Nanobody variants against ClpS

The target was the bacterial ATP-dependent Clp protease adaptor ClpS.

Target sequence: MMNGNHAMTKEKTHQDSKEEDVGLLDDIYTLLLINDDFNTFEFVIETLMELCHHTYEQAFQCAFITHNYGKCDVMHGAYSELEPIANTMLNRGLTVKIVL

Starting nanobody: EVQLVESGGGLVQPGRSLTLSCAASGSTISTLLMGWYRQAPGKQRELVAAIRGGHTNYADSVKGRFTISRDNAKNSIYLQMNSLRPEDTALYYCARIIKLSEERDYWGQGTQVTVSS

Predicted complex (target, then binder):
């Protein structure tokens, strides 16, 4: 199931019991890294390599962008794929968001 | 602690080149994340280039024109600035980068680059 939007309304029309919201099937979400005052550049790079499977170059570039511009796209995918990664990053003290 | 001294700034015409130097003392920088920042009057400081080991990154505004490098034997980093524009006019600082945000260990005093015709 390609979910990932908890705000999705399970509205039923005159069709019995089957709610069919195929709108989420095509949704590609973005995991954003947000700048913060606590984490080191190196910790962020290591975490992106581990959890988002970045190469060092990709992780370094994302950290650079986050530093200069406040945020960076670090991963794209289905909400169900991103959510556990985002939760792990949050538990490690990073600031992240999943946006459509 | 690391002390950083920038040099090489000056007044140049648009389209010309400059090389900035940053000599570090007090600690070896070969494994550190180092960078060049710039700040124009009334503007926020911008990280224009960063280097760690053999890896580099550049701000979009300077990509393709500026090159950061490190000479481990001289414990120094450099910024080669080509095709200079009036918008590159700023005070340029060398820094060790530690935190994801602005907080840093050390900044140099800066070297002024002025691009004017």

Nothing here rests on binding measurements; every structure and outcome was computed.

1. R52->W + N57->W changed two CDR2 residues. R52 had formed a salt bridge with target E42 and a hydrogen bond to Y56, while N57 lay against target F60, Q61 and F64. In this variant, the binder's predicted hold was much weaker. Both tryptophans found packing partners, including target F60, but the arginine's polar bonds were gone. Two large rings may have crowded this helical surface. The starting sequence remained the working design.

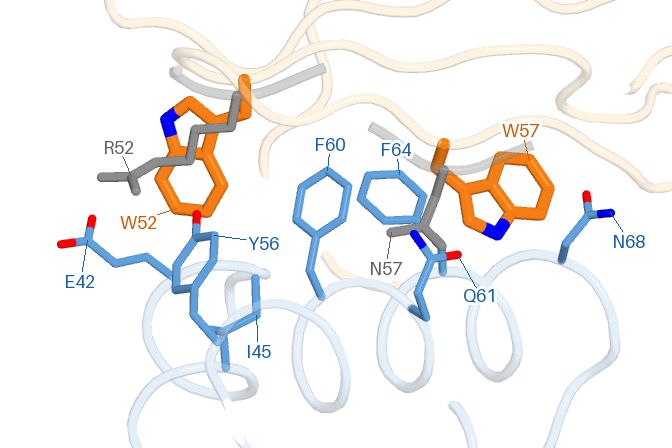
N57->W + R52->W near target E42, Y56, F60 and F64, with old side chains gray, new ones orange and target residues blue. Here and below, any dashes link polar atoms that lie close in one sampled model; the description keeps to bonds found in a majority of the models.

2. R52->V + R104->G replaced the arginine bonded to target E42 and Y56, and a CDR3 arginine with no lasting contact. The variant was modelled as a binder equivalent to the working design and was not kept. V52 rested against target Y56 and F60, suggesting that nonpolar packing could stand in for the salt bridge.

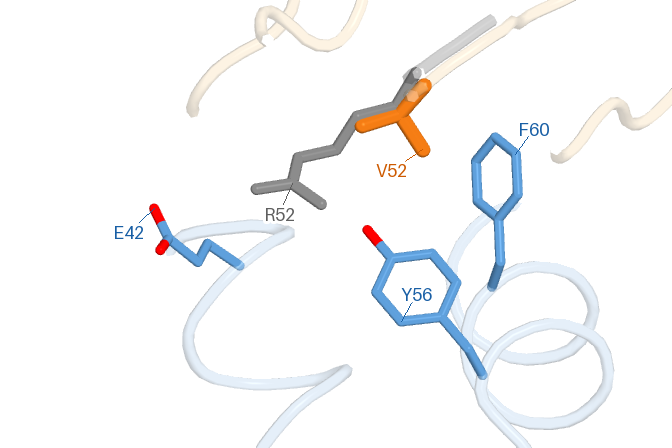
R52->V beside target E42, Y56 and F60.

3. A50->V + H55->Y + A59->W + I98->S spanned CDR2 and CDR3. A50 had touched target F60 and F64, H55 had hydrogen-bonded to target E57, A59 had grazed target F64, and I98 had paired backbones with target F41. Given these substitutions, expected binding was greatly diminished. S98 kept the backbone bond and W59 added packing, but V50 lost target F64 and Y55 lost its hydrogen bond. Those losses or the added bulk could have been responsible.

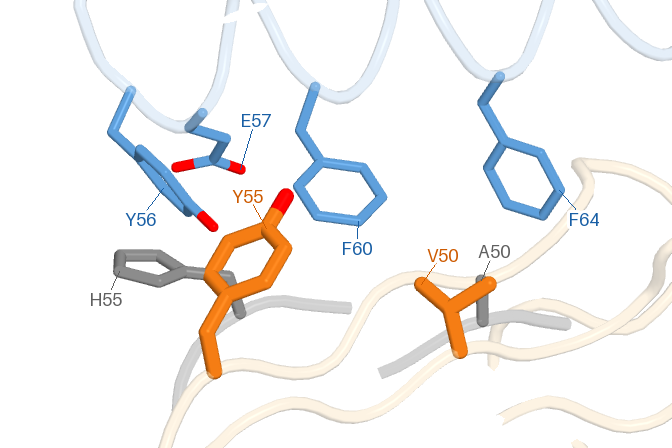
H55->Y + A50->V with target Y56, E57, F60 and F64.

4. L33->T + R52->Y + K99->Y + E102->R involved all three CDRs. L33 had touched target F41 and F60, R52 had bonded to target E42 and Y56, and K99 and E102 had only skimmed the surface. The predicted hold was essentially unchanged, and the working design stayed. T33 gave up target F60 but hydrogen-bonded to E42, which binder Y52 also touched. Y99 met target D37, F38 and T40, and R102 reached target H67. The new contacts brought no net benefit.

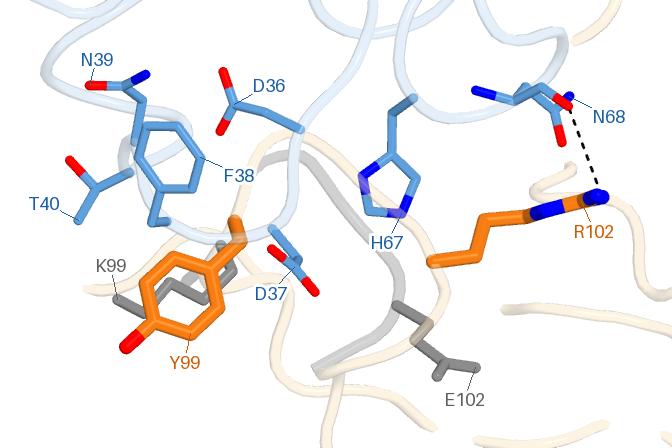
K99->Y + E102->R near target D37, F38, T40 and H67.

5. R52->Y + Y58->S + L100->H + S101->T altered the partner of target E42, the peripheral Y58 and the CDR3 tip. L100 had sat among target N35, V44 and A63, its backbone bonded to N39 and H67, while S101 had bonded to target D36 and D37. The variant behaved in the model as a severely compromised binder. Y52 still met the target, but H100 only brushed target T40 and T101 made no stable contact. Loss of the tip's anchorage was the likely cause.

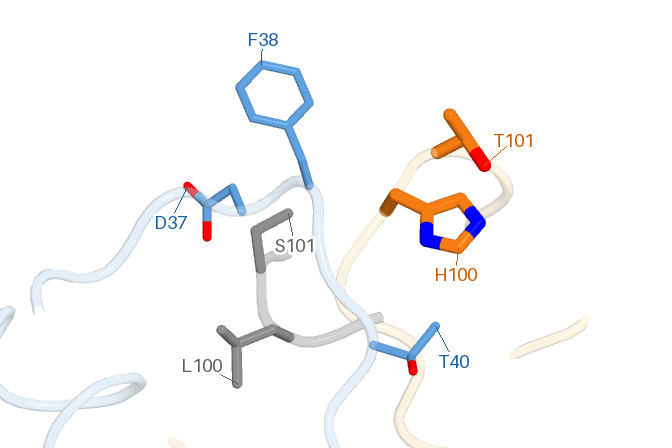
L100->H + S101->T near target D37, F38 and T40, with the old binder laid onto the new pose.

6. L100->G + E102->D removed the leucine side chain lodged against target V44 and A63 and shortened a glutamate that grazed target H67. Given this pair, expected binding was diminished. G100 merely skimmed the target loop, without the former backbone bonds, and D102 had no steady partner. A hydrophobic side chain at position 100 probably helped seat the surrounding backbone.

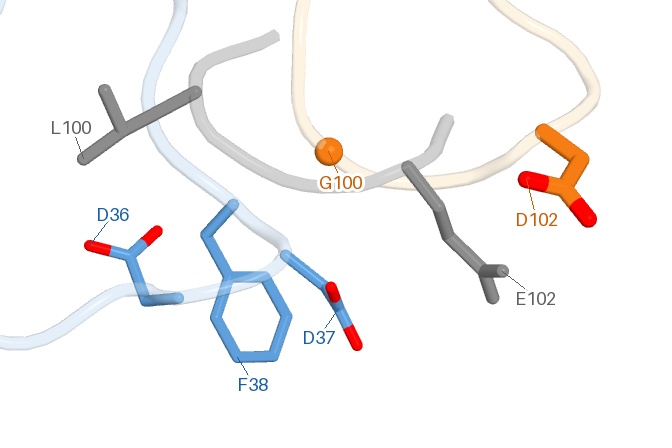
L100->G + E102->D near target D36, D37 and F38, with the old binder overlaid on the new pose.

7. T56->N + N57->S changed a binder threonine at the edge of the interface and the asparagine lying on target F60, Q61 and F64. In this variant, the predicted hold was weaker. S57 still touched both phenylalanines and traded packing on Q61 for a hydrogen bond. A small polar group may have suited this aromatic patch poorly, though the neighbouring substitution could also have mattered.

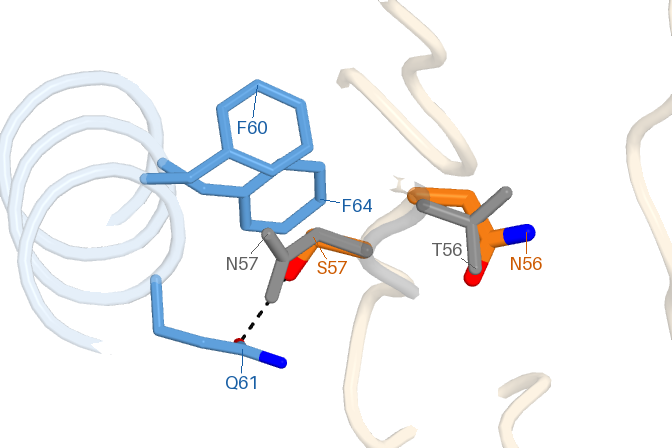
N57->S + T56->N with target F60, Q61 and F64.

8. N57->Y + I98->V changed the same asparagine and the residue whose backbone bonded to target F41. The variant was modelled as an improved binder and became the working design. Y57 lay against target F60 and F64 and hydrogen-bonded to N68, while V98 preserved the backbone bond. Binder L33 and I97 also reached target F64, so better coverage of the aromatic patch was a plausible reason.

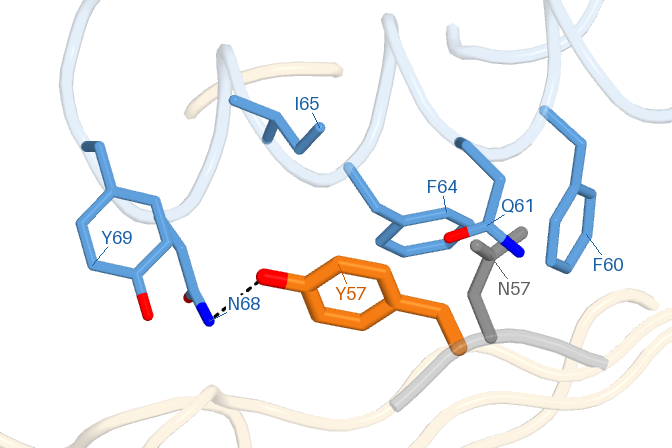
N57->Y beside target F60, Q61, F64 and N68.

9. Y57->V + V98->I + K99->G + D105->N replaced the tyrosine on target F60 and F64 and restored isoleucine opposite target F41. K99 had only brushed the target loop, and D105 had no steady contact. Given these substitutions, expected binding was improved, and all were carried forward. V57 retained both phenylalanines without the bond to target N68, and binder Y37 and A50 regained packing on target H67 and F60, respectively. G99 and N105 made little or no contact. A compact valine may have let its neighbours settle, but its effect was not isolated.

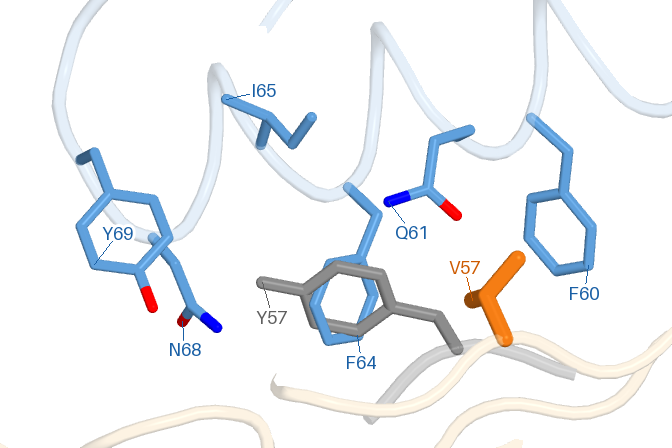
Y57->V beside target F60, Q61, F64 and N68.

10. G99->L + L100->I changed a glycine that hardly met the target and the leucine among target N35, V44, A63 and T66. In this variant, the predicted hold was stronger, and it became the working design. L99 lay against target N39 and T40. I100 kept the leucine's contacts and backbone bonds while also reaching target D36 and F41. Together they probably filled the site more closely.

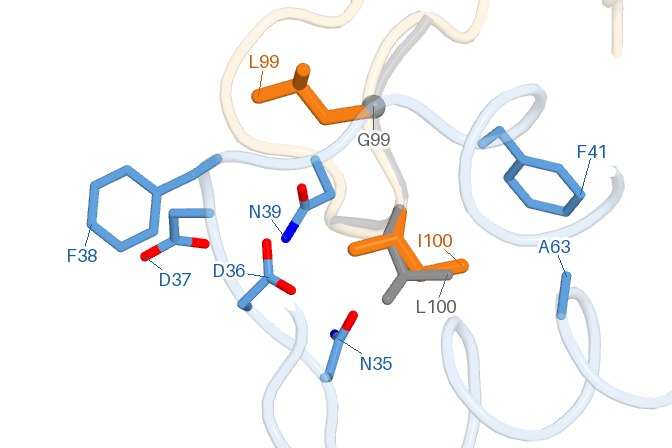
L100->I + G99->L among target N35, D36, N39, F41 and A63.

11. I100->L + R104->G replaced the isoleucine in that pocket and an arginine without a stable partner. The variant behaved in the model as a binder equivalent to the working design, which was retained. L100 lost target D36 and F41, and L99 lost target N39, but the backbone bonds at position 100 persisted. Either branched hydrophobic residue appeared adequate there.

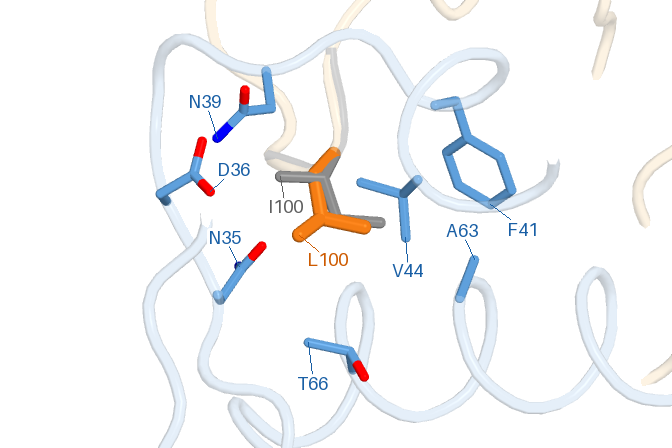
I100->L among target N35, F41, V44, A63 and T66.

12. H55->G + Y58->L + I98->P + S101->V changed the peripheral Y58 and three hydrogen-bonding residues: H55 had bonded to target E57, I98 to target F41, and S101 to target D36 and D37. Given this set, expected binding was sharply diminished. The binder could not be placed reliably, so no contacts explained the result. Proline lacks a backbone NH and valine lacks serine's hydroxyl, and either might have disrupted CDR3 pairing.

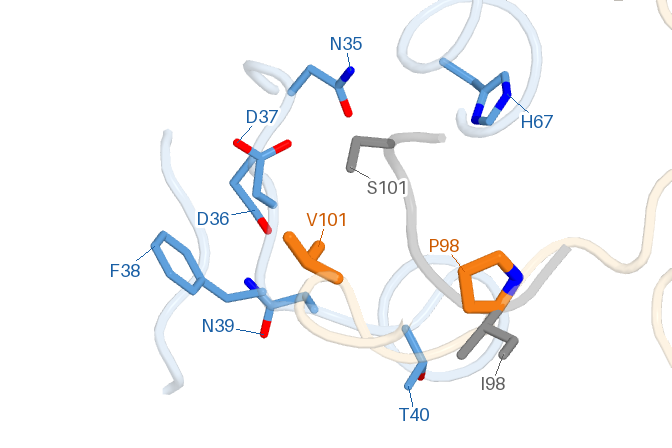
S101->V + I98->P near target D36, D37, N39 and T40, with the variant laid onto the earlier design's pose.

13. L33->F + Y58->F enlarged the CDR1 residue on target F41 and F60 and trimmed a tyrosine that grazed target Q61 and F64. The predicted hold was about the same, and neither substitution was kept. F33 additionally reached target E42 and I45, while F58 stayed marginal. There seemed to be room for a ring at position 33, but no clear advantage.

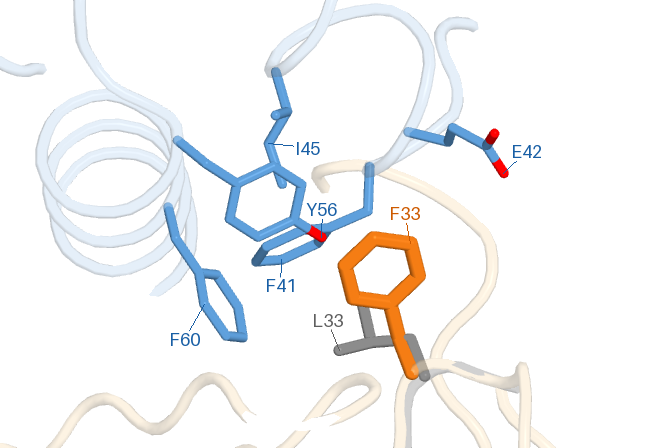
L33->F with target F41, E42, I45 and F60.

14. Y58->L + S101->G changed that marginal tyrosine and the serine bonded to target D36 and D37. The variant was modelled as a compromised binder. L58 remained at the periphery. G101 kept the backbone pairing with D36 but lost the other hydrogen bonds and the packing on D37. This pointed to the serine hydroxyl, a small donor well suited to an acidic loop.

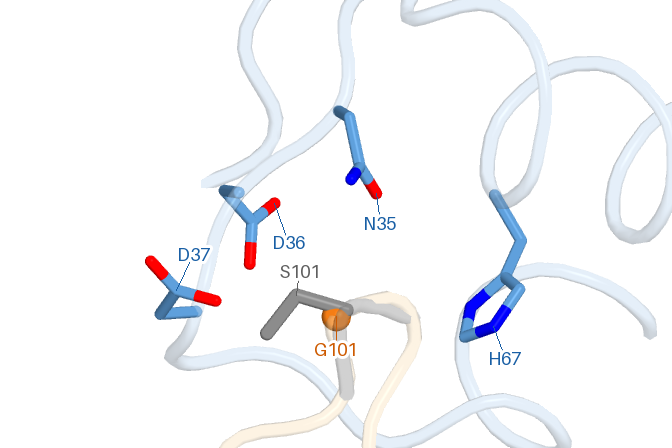
S101->G beside target N35, D36, D37 and H67.

15. L99->T + S101->D replaced the leucine on target N39 and T40 and the serine on target D36 and D37. Given this pair, expected binding was greatly diminished. No dependable bound arrangement emerged from which to read contacts. Repulsion between D101 and the target's aspartates was plausible, as was lost packing at position 99.

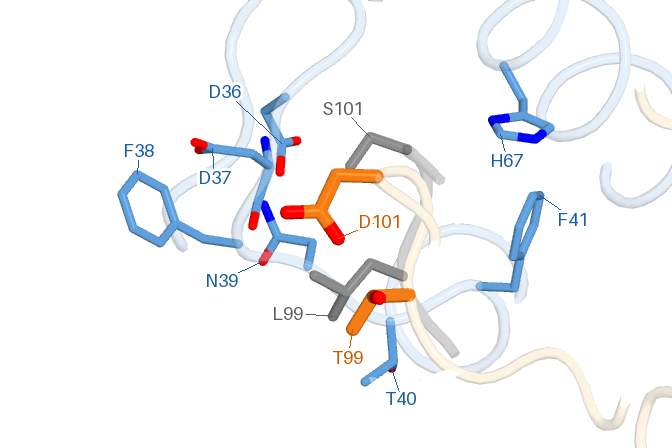
L99->T + S101->D near target D36, D37, N39 and T40.

16. I51->E + S101->R changed a CDR2 residue that scarcely met target F60 and, again, the serine bonded to the acidic loop. In this variant, the predicted hold was far weaker. Despite its complementary charge, R101 only lay against target D36 and D37, with no salt bridge or hydrogen bond. Arginine was probably too long to reproduce the serine's geometry, and a charge at position 51 may also have unsettled CDR2.

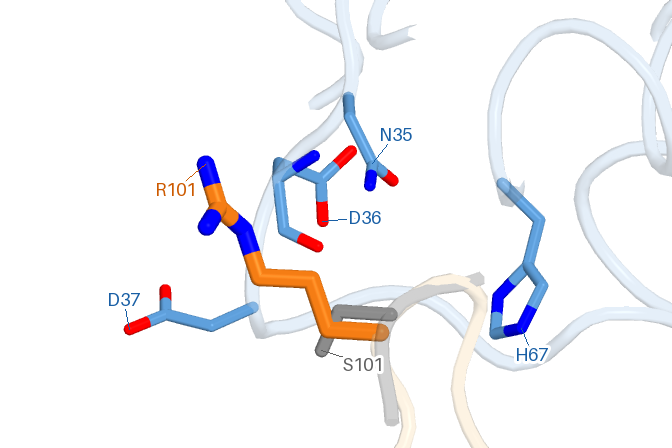
S101->R beside target N35, D36, D37 and H67.

17. R52->K + V57->A changed the arginine bonded to target E42 and Y56 and the valine on target F60, Q61 and F64. The variant was modelled as a binder equivalent to the working design and was not adopted. K52 touched only F60, while A57 still met both phenylalanines. The salt bridge again looked dispensable, and a small nonpolar residue seemed sufficient at position 57.

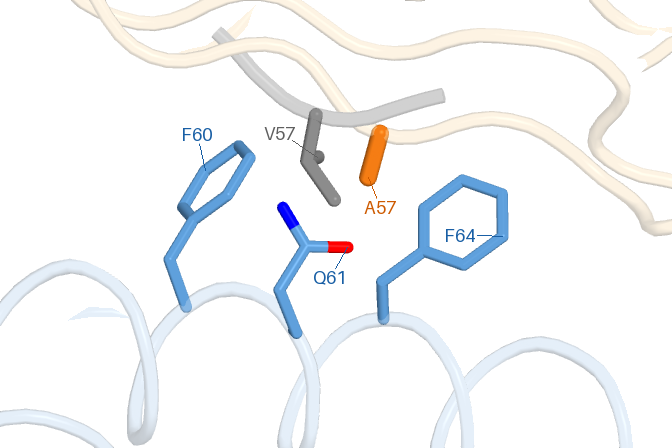
V57->A with target F60, Q61 and F64.

The best design overall came from round 10. It differed from the start by N57->V + K99->L + L100->I + D105->N and was predicted to bind far better, with a confidently modelled interface.

Final sequence: EVQLVESGGGLVQPGRSLTLSCAASGSTISTLLMGWYRQAPGKQRELVAAIRGGHTVYADSVKGRFTISRDNAKNSIYLQMNSLRPEDTALYYCARIILISEERNYWGQGTQVTVSS

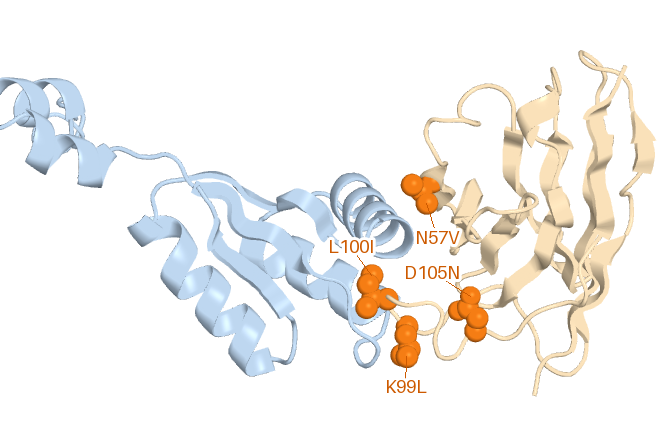
The whole final complex, with the target pale blue, the binder pale orange and side chains that differ from the start as orange spheres.

The predictions favored a binder anchored through CDR3, with the backbones of positions 98, 100 and 101 paired to target F41, N39 and D36. They preferred isoleucine or leucine at 100, against target V44, A63 and T66, and serine at 101 for hydrogen bonds to the acidic loop. Leucine at 99 added packing on target N39 and T40, though it was never tested alone.

On the target's helical face, the predictions favored covering F60 and F64 from binder position 57 with valine or alanine, or with tyrosine. Binder L33 and I97 on target F41, H55 on target E57, and framework Y37 and L47 on target H67 supported the interface. Positions 33 and 52 tolerated varied side chains, and the salt bridge to target E42 was optional.

The predictions disfavored variants with glycine or histidine at 100, any tested replacement of S101, proline at 98, serine at 57, or several bulky additions to CDR2 at once. All of these came in combinations, so their individual costs remained inferences.